# An antibody Fv against an Actinomycetospora ACT domain-containing protein

The surface covered by this antibody Fv lay on an ACT domain-containing protein from Actinomycetospora, and took in two helical stretches, neighbouring loops and a little of one strand. All structures and binding effects described here were computed rather than measured, so read them as predictions.

Target: MTTLEPARTATPSTADVERAVNGPGRRPSRLPRPWTIVTTGGMPGVMTLASSLCELGYRVPDFSVDVHEGVSCSSVSCTVALTTGECSEFAEQLRLLPGVLSVEPY

Starting Fv: VH: QVQLVQSGAEVKKPGASVKVSCKASGYTRTNYVIHWVRQAPGQGLEWMGWILTGSGLTNYAQKVQGRVTMTADTSTSTAYMDLRSLRSDDTAVYYCARQDPRKGLAVWGQGTTVTVSS VL: DIVMTQTPLSLSVTPGQPASISCKSSQSLLVPDGRNLLYWYLQKPGQPPQLLIYEASNRASGVPDRFSGSGSGTDFTLKISRVEAEDVGIYYCMQGYSLPPTFGQGTKVEIK

Predicted starting complex, target first:
């Protein structure tokens, strides 16, 4: 039955892309995924986030920070290599860290 | 209702080690942040560090860095704080506290008295 | 480290009368979404600290409405509208903005 045509015209999810890339019987690939993370505590808070990402074993191909004098929070834009299954764990785990105000996919 | 139950009081000699446990009950999560805070007799509260229980990621206060190890066993919902090379000024009540995303240190254990004396 | 300064360090209050405790931080605790990362705790005699107020002004579950918190940025106040015998203990403010989290020196509240 080809009545699933409407579902195939929808924008593919990250899971759909990952299935196409990984195929049956292959190990899931980690894909670069953009995130915006807001931290408190100024530059020390940013450094703690960066250290935590490294100690948790994430591969972070790029990492940029918007830290302005007079702003009480820092905005971190980064890309993290993750499988689809790792994304919610990544976000939930980082939201638990002291000094992390928000974690959102970009 | 979430509760944190700590191990009993300890009396130690200088140079010894102590390991305090903090068992969490009344919730289903395995990944959360436990802080350790101590209070010397007649003194205020001093933060010692935190652990993210699911991964074992830690952050220690500078004054105890090198002497403290915080661990967690998710199968028993128990966090541990191991303080080595004890000194008399480590005499304190040691608290564990669970971090809440909005409420800060919302739930506290009952405290564990550690007395270090020669 | 952010320094938290409480005043007064001691209060002796007639039962039923109001009490007010000031907490000042060495830097702003206000974040862009309007929250202040400031927390109030009561440590009753022989007990662990218990959360009274989170994010400067929100009462924790089970805390009587005679407790209120106010302030923003660097200046914060805890008020008890009518002090009762069960309110005796040491009150601490704490900042959750940066590591290490730091506490005020404490304010001892007694009934006279």
């Amino acid at each position: 039955m080809t009545t699933l045509e409407p579902a195939r015209t929808a924008t593919p999810s990250t899971a759909d892309v990952e299935r196409a890339v990984n195929g049956p019987g292959r190990r899931p690939s980690r894909l670069p995924r953009p995130w915006t993370i807001v931290t408190t505590g100024g530059m020390p808070g940013v450094m703690t986030l960066a250290s935590s990402l490294c100690e948790l074993g994430y591969r972070v191909p790029d990492f940029s920070v918007d830290v302005h004098e007079g702003v009480s929070c820092s905005s971190v834009s980064c890309t993290v290599a993750l499988t689809t299954g790792e994304c919610s764990e990544f976000a939930e785990q980082l939201r638990l860290l002291p000094g992390v105000l928000s974690v959102e996919p970009y | 209702q979430v509760q944190l139950v700590q191990s009993g009081a300890e009396v130690k000699k200088p140079g010894a080690s102590v390991k305090v446990s903090c068992k969490a009950s009344g919730y289903t999560r395995t990944n959360y942040v436990i802080h350790w805070v101590r209070q010397a007799p007649g003194q205020g509260l001093e933060w010692m560090g935190w652990i993210l229980t699911g991964s074992g990621l830690t952050n220690y206060a500078q004054k105890v860095q090198g002497r403290v190890t915080m661990t967690a066993d998710t199968s028993t919902s128990t966090a541990y704080m191991d303080l080595r090379s004890l000194r008399s000024d480590d005499t304190a009540v040691y608290y564990c506290a669970r971090q809440d995303p909005r409420k800060g240190l919302a739930v506290w254990g009952q405290g564990t008295t550690v007395t270090v004396s020669s | 480290d952010i320094v938290m300064t409480q005043t007064p360090l001691s209060l002796s209050v007639t039962p039923g009368q109001p009490a007010s405790i000031s907490c000042k931080s060495s830097q702003s605790l206000l974040v862009p979404d309007g929250r202040n990362l400031l927390y109030w705790y009561l440590q009753k005699p022989g007990q662990p600290p218990q959360l009274l107020i989170y994010e400067a002004s929100n009462r924790a579950s089970g805390v009587p409405d005679r407790f209120s918190g106010s302030g923003s940025g660097t200046d914060f106040t805890l008020k008890i509208s009518r002090v009762e015998a069960e309110d005796v203990g040491i009150y601490y403010c704490m900042q959750g903005y940066s590591l290490p989290p730091t506490f005020g020196q404490g304010t001892k509240v007694e009934i006279k």

Numbering is sequential along each chain and follows no antibody scheme. Binder residues are marked VH or VL.

VH covered the target's Gln93, Leu96, Leu97 and Pro98, where a helix runs into a loop, and reached its helical Ser52, Glu55 and Leu56. VL met the target's loops at Thr40, Gly41, Ser72 and Cys73, and its strand at Leu101. Each step applied one or more swaps to the current lead, the best-ranked design so far.

## The helical flank and the rim

Step 1 combined VH p.Leu57Thr + VL p.Asn36Ser + VL p.Tyr97Leu: predicted binding went down sharply. VH Leu57, in CDR-H2, had rested against target Ser52, Glu55 and Leu56. VL Tyr97, in CDR-L3, had both packed against and hydrogen-bonded to target Thr40, Gly41 and Ser72, while VL Asn36 had no regular partner. The variant could not be placed reliably on the target. Shrinking a contact side chain in each domain may have been too much, and the starting design remained the current lead.

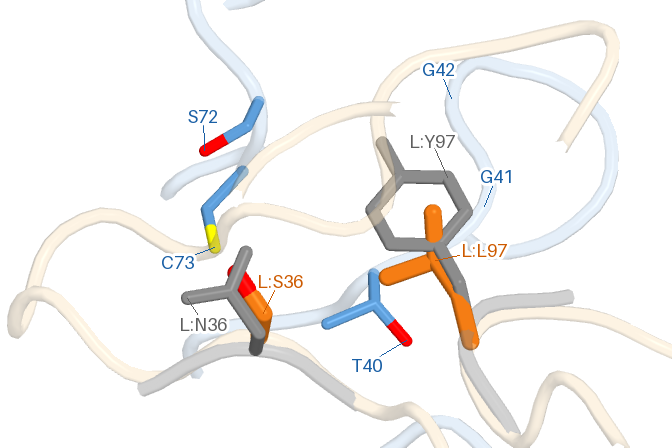
VL p.Tyr97Leu and VL p.Asn36Ser overlaid on the earlier pose, with old side chains gray, new ones orange, and target Thr40, Gly41, Gly42, Ser72 and Cys73 blue. The close-ups each come from a single predicted structure, whose polar contacts are dashed; the discussion ignores those that don't recur across predictions.

In step 2, with VH p.Arg29Ser adopted, the target was predicted to be held more tightly. The CDR-H1 arginine had only grazed target Leu96, and serine made no lasting contact. Shedding a long, charged side chain beside a hydrophobic patch may have helped, though no new interaction explained the gain. This became the current lead.

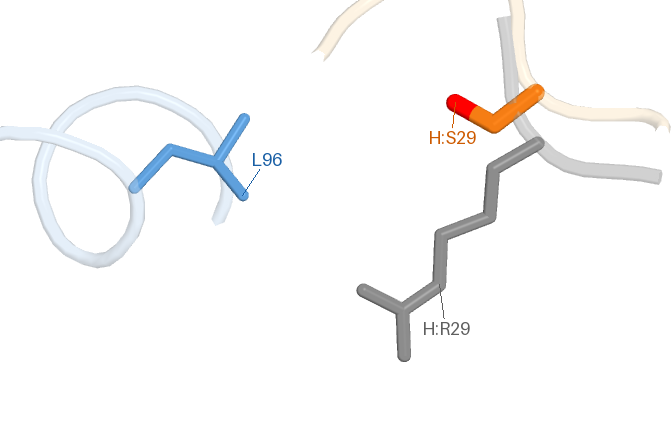
VH p.Arg29Ser with target Leu96.

## The helix end and its proline

The step 3 variant, VH p.Asn31Tyr + VH p.Leu52Phe + VL p.Pro32Leu, showed far poorer predicted binding and was dropped. VH Leu52 had sat against target Gln93 and Leu96, which VH Asn31 brushed, and VL Pro32 had leaned on target Cys73. No dependable complex emerged. The aromatic rings may have crowded the helix, or losing proline may have loosened CDR-L1.

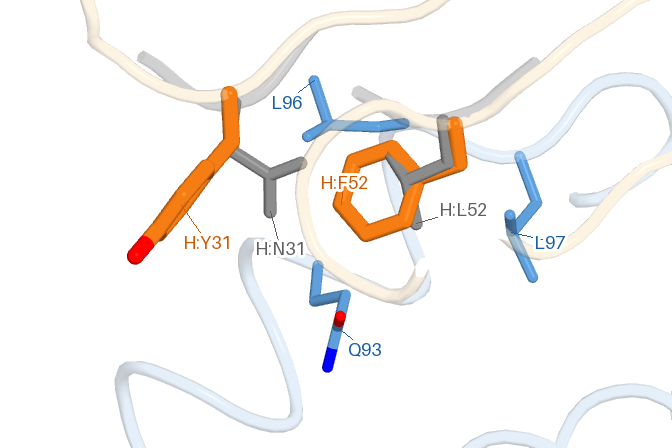
VH p.Leu52Phe and VH p.Asn31Tyr overlaid on the earlier pose, with target Gln93, Leu96 and Leu97.

With VH p.Val33Tyr + VH p.Leu52Glu in step 4, the modelled complex seemed much more loosely bound. VH Val33 had touched target Leu96 and Pro98, sharing the former with VH Leu52. The new contacts were unresolved, but a bulky ring and a carboxylate that is costly to bury both looked ill suited to this largely nonpolar patch. Neither was kept.

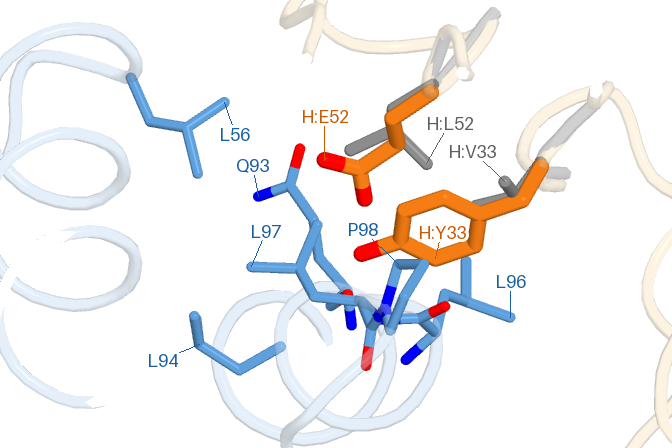
VH p.Val33Tyr and VH p.Leu52Glu overlaid on the earlier pose, with target Gln93, Leu96 and Pro98.

When the binder carried VH p.Trp50Phe in step 5, its predicted affinity fell. Phenylalanine still met target Leu97 and Pro98, as tryptophan had. Around it, VL Leu99 gained contact with target Pro98 while VH Val33 lost its own. This lone swap suggested that the broader indole seated the proline better, and tryptophan stayed.

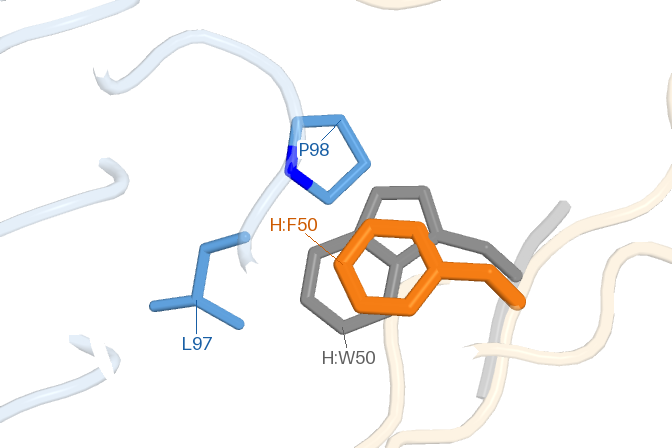
VH p.Trp50Phe with target Leu97 and Pro98.

## Between the helices and the loops

Step 6 brought VH p.Leu52Phe + VL p.Val31Ile + VL p.Ser98Ala: computed binding dropped steeply, and the current lead stood. VL Val31 had lain against target Leu101, and VL Ser98 had skimmed target Gly41. Phenylalanine again replaced the leucine beside target Gln93 and Leu96, perhaps fitting less well, but without a trustworthy placement no single swap could be blamed.

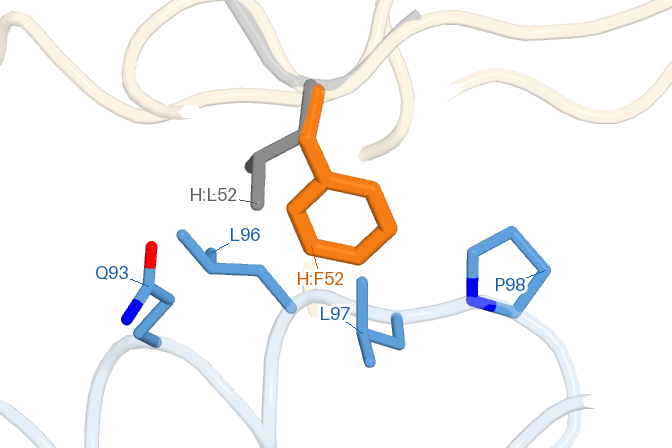
VH p.Leu52Phe overlaid on the earlier pose, with target Gln93, Leu96, Leu97 and Pro98.

Had step 7's VL p.Pro32Glu + VL p.Tyr97Asn been adopted, the predicted hold on the target would have been far weaker. These swaps removed the rings lying against target Cys73 and against target Thr40, Gly41 and Ser72. The Fv found no convincing position, possibly because the polar replacements could not supply the same packing surface.

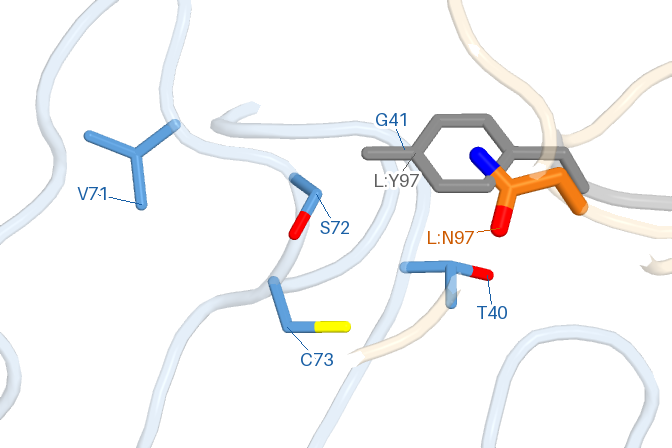
VL p.Tyr97Asn overlaid on the earlier pose, with target Thr40, Gly41, Ser72 and Cys73.

The VH p.Leu52Tyr + VL p.Val31Trp + VL p.Ser98Tyr variant of step 8 showed much poorer modelled binding and was set aside. Large aromatics replaced smaller residues facing target Leu96, Leu101 and Gly41, respectively. Crowding was a plausible cause, although the resulting complex was too uncertain to confirm it.

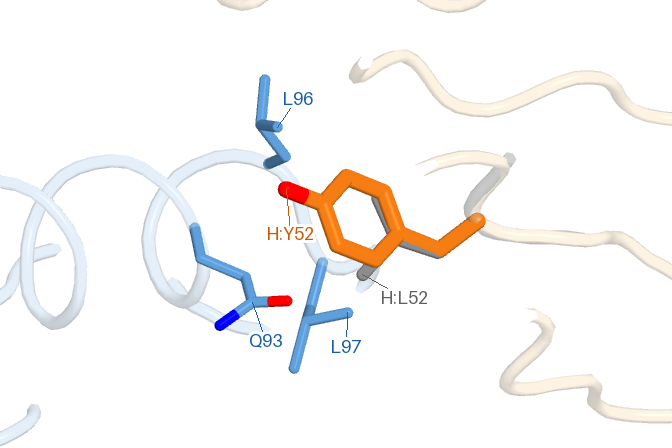
VH p.Leu52Tyr overlaid on the earlier pose, with target Gln93, Leu96 and Leu97.

With VH p.Leu57Asn + VL p.Tyr97Arg in step 9, the computed complex seemed far looser. Here the Fv sat differently. VH Asn57 had left target Ser52, Glu55 and Leu56 and merely brushed target Pro98, while VL Arg97 traded the tyrosine's network for a main-chain hydrogen bond with target Gly70. The more polar pair apparently could not maintain the original seating, and was discarded.

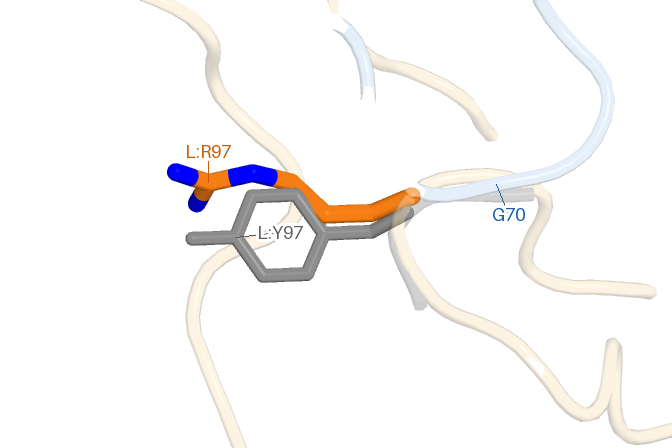
VL p.Tyr97Arg with target Gly70, the old binder overlaid on the new pose.

When the binder carried VH p.Asn31Ser + VL p.Ser98His in step 10, its expected affinity fell heavily. The original residues had only glanced off the target, VH Asn31 at Gln93 and Leu96 and VL Ser98 at Gly41, yet no reliable arrangement survived. Such light contacts did not explain so large a loss. The current lead was unchanged.

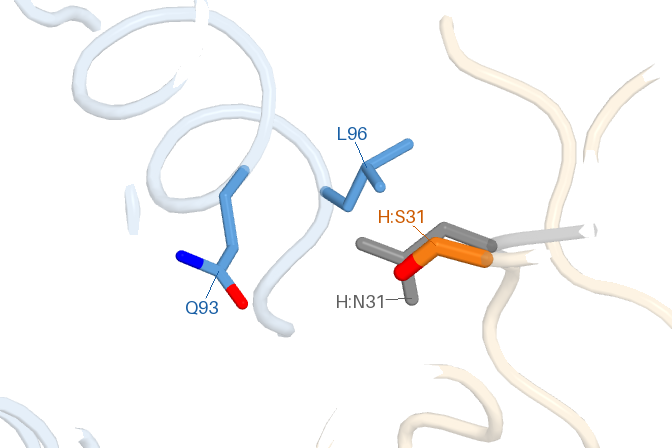
VH p.Asn31Ser overlaid on the earlier pose, with target Gln93 and Leu96.

Step 11 altered CDR-H2 with VH p.Leu52Lys + VH p.Ser55Gly + VH p.Leu57Thr: predicted binding went far down. The leucines had covered both helical stretches, with VH Ser55 lightly touching target Leu56 and Gln93. The variant had no well-defined placement and was dropped. Lost hydrophobic surface, added charge and a more flexible loop could each have contributed.

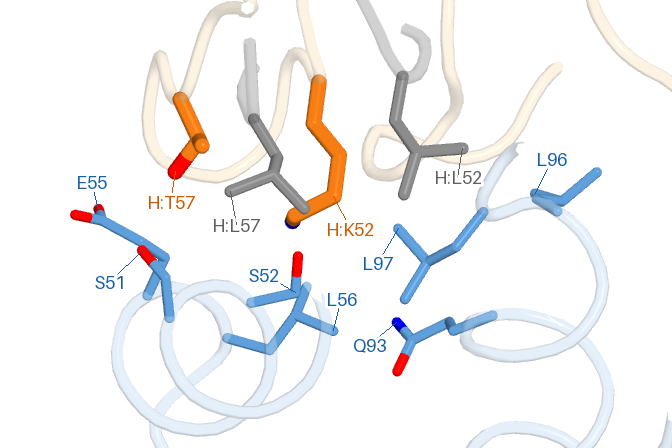
VH p.Leu52Lys and VH p.Leu57Thr with target Ser52, Glu55, Leu56, Gln93 and Leu96.

## The CDR3 loops and their surroundings

In step 12, with VH p.Lys103Leu + VL p.Tyr97Leu, the target was predicted to be held more tightly. VL Leu97 kept the backbone hydrogen bond to target Thr40 and the packing against Thr40 and Ser72, but lost contact with target Gly41 and the bond to Ser72. VH position 103 had no regular partner before or after, while VH His35 now reached target Pro98. These contacts did not settle which swap helped. Both entered the current lead.

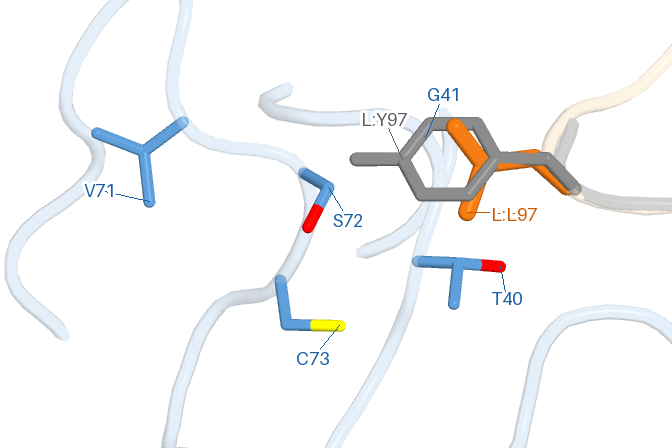
VL p.Tyr97Leu with target Thr40, Gly41 and Ser72.

The step 13 variant, VH p.Asn31Met + VH p.Leu52Tyr + VL p.Leu99His, showed far poorer computed binding and was not kept. Both VH positions had faced target Gln93 and Leu96, and VL Leu99 had just reached target Pro98. The new geometry was uncertain, though extra bulk at the helix or polarity near the proline might have been responsible.

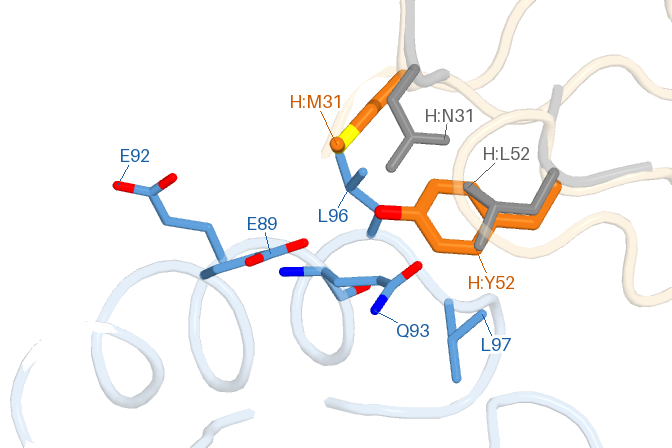
VH p.Leu52Tyr and VH p.Asn31Met overlaid on the earlier pose, with target Glu92, Gln93 and Leu96.

With VH p.Gln99Val + VL p.Leu97Pro in step 14, the modelled complex seemed much more loosely bound. VH Gln99 had hydrogen-bonded to the backbone of target Leu96 and rested on Pro98, and the VL Leu97 backbone had bonded to target Thr40. Valine has no side-chain amide, while proline lacks a backbone NH and restricts loop shape. Either could have mattered, but no credible complex was available to check. The current lead stood.

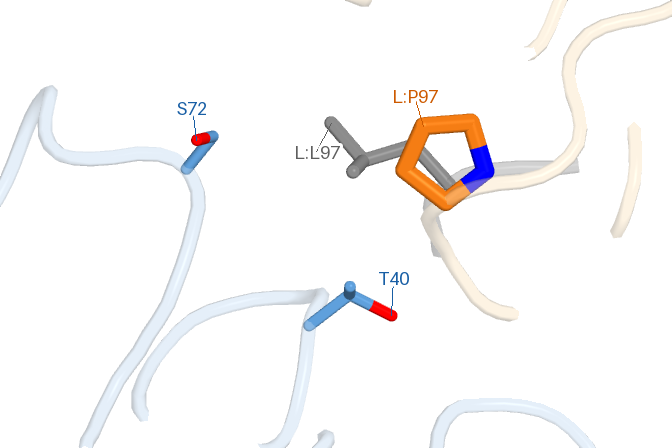
VL p.Leu97Pro overlaid on the earlier pose, with target Thr40 and Ser72.

When the binder carried VH p.Gln99Tyr + VL p.Gly34Asp + VL p.Leu97Tyr in step 15, its predicted affinity rose. The restored VL Tyr97 kept the bond to target Thr40, covered Gly41 again and hydrogen-bonded to the backbones of target Gly41 and Ser72. VH Tyr99 lay against target Pro98 without glutamine's bond to Leu96, so that bond appeared dispensable here. VH His35 lost its proline contact, and VL Asp34, like the glycine, had no steady partner. The gain belonged to the combination, which became the current lead.

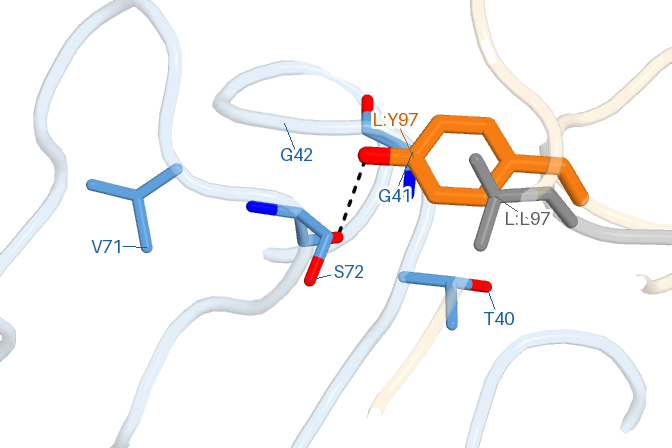
VL p.Leu97Tyr with target Thr40, Gly41 and Ser72.

Step 16 introduced VH p.Ser55Leu + VL p.Asp33Gly + VL p.Tyr97Asp: expected binding went down sharply. VH Ser55 had been a marginal contact and VL Asp33 had made no consistent one, so the most evident loss was the ring across target Thr40, Gly41 and Ser72. A short carboxylate probably replaced it poorly, though the variant could not be positioned with confidence. It was dropped.

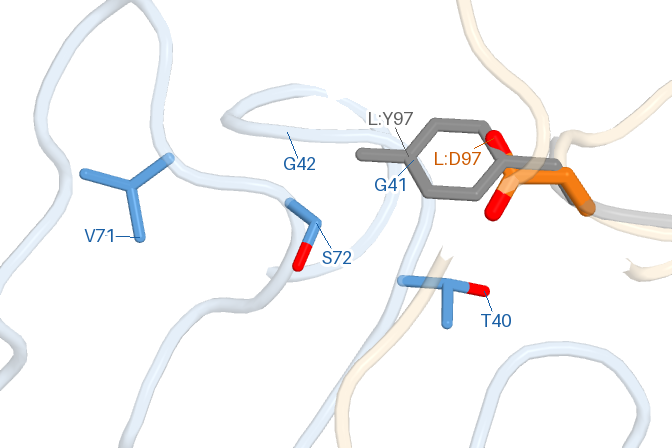
VL p.Tyr97Asp overlaid on the earlier pose, with target Thr40, Gly41 and Ser72.

Had step 17's VH p.Leu57Ile + VL p.Tyr97Leu been adopted, the predicted hold would have been weaker. VH Ile57 retained target Ser52, Glu55 and Leu56 but missed target Leu97, which leucine reached in the current lead. VL Leu97 again gave up target Gly41 and the bond to Ser72. Since the same VL swap had accompanied a gain in step 12, the cost may have reflected isoleucine's branching, the changed background, or a loss previously offset by VH p.Lys103Leu.

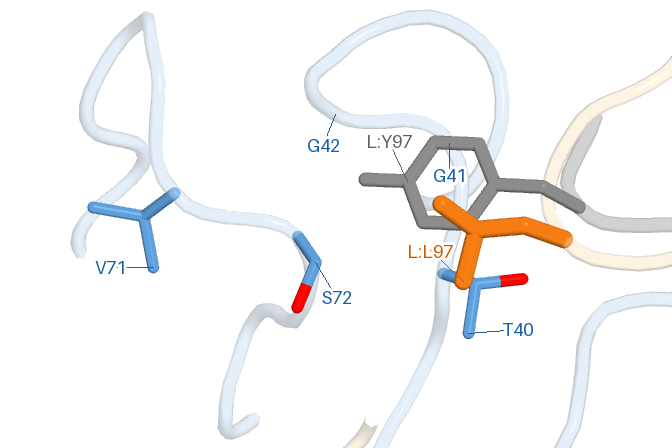
VL p.Tyr97Leu with target Thr40, Gly41, Gly42 and Ser72.

## The whole interface

The best design was that of step 15, with far better predicted binding than the start. It carried VH p.Arg29Ser + VH p.Gln99Tyr + VH p.Lys103Leu + VL p.Gly34Asp.

Final Fv: VH: QVQLVQSGAEVKKPGASVKVSCKASGYTSTNYVIHWVRQAPGQGLEWMGWILTGSGLTNYAQKVQGRVTMTADTSTSTAYMDLRSLRSDDTAVYYCARYDPRLGLAVWGQGTTVTVSS VL: DIVMTQTPLSLSVTPGQPASISCKSSQSLLVPDDRNLLYWYLQKPGQPPQLLIYEASNRASGVPDRFSGSGSGTDFTLKISRVEAEDVGIYYCMQGYSLPPTFGQGTKVEIK

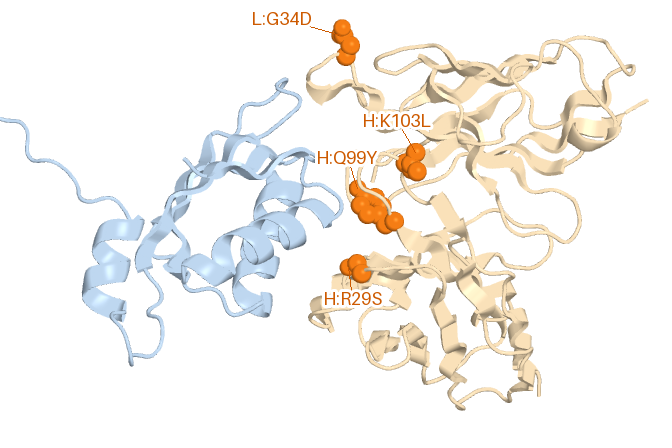
The final complex, with the target pale blue, the binder pale orange and side chains differing from the start as orange spheres.

The predictions favored a closely fitted, largely nonpolar cradle for target Leu96, Leu97 and Pro98, built from small VH Val33, broad VH Trp50, aliphatic VH Leu52 and, in the best design, VH Tyr99. VH Leu57 extended it to the other helix. On the target's loops, they favored VL Tyr97 for packing and backbone hydrogen bonds, with leucine workable in one combination, and compact VL Val31 and VL Pro32 beside target Cys73. At the rim, serine was preferred to arginine at VH 29.

They disfavored a smaller ring at VH 50, along with combinations placing aromatic or charged residues at VH 52, polar ones at VH 57, or asparagine, aspartate, arginine or proline at VL 97. Only the preferences at VH 29 and VH 50 rested on isolated swaps; the rest were inferred from grouped changes.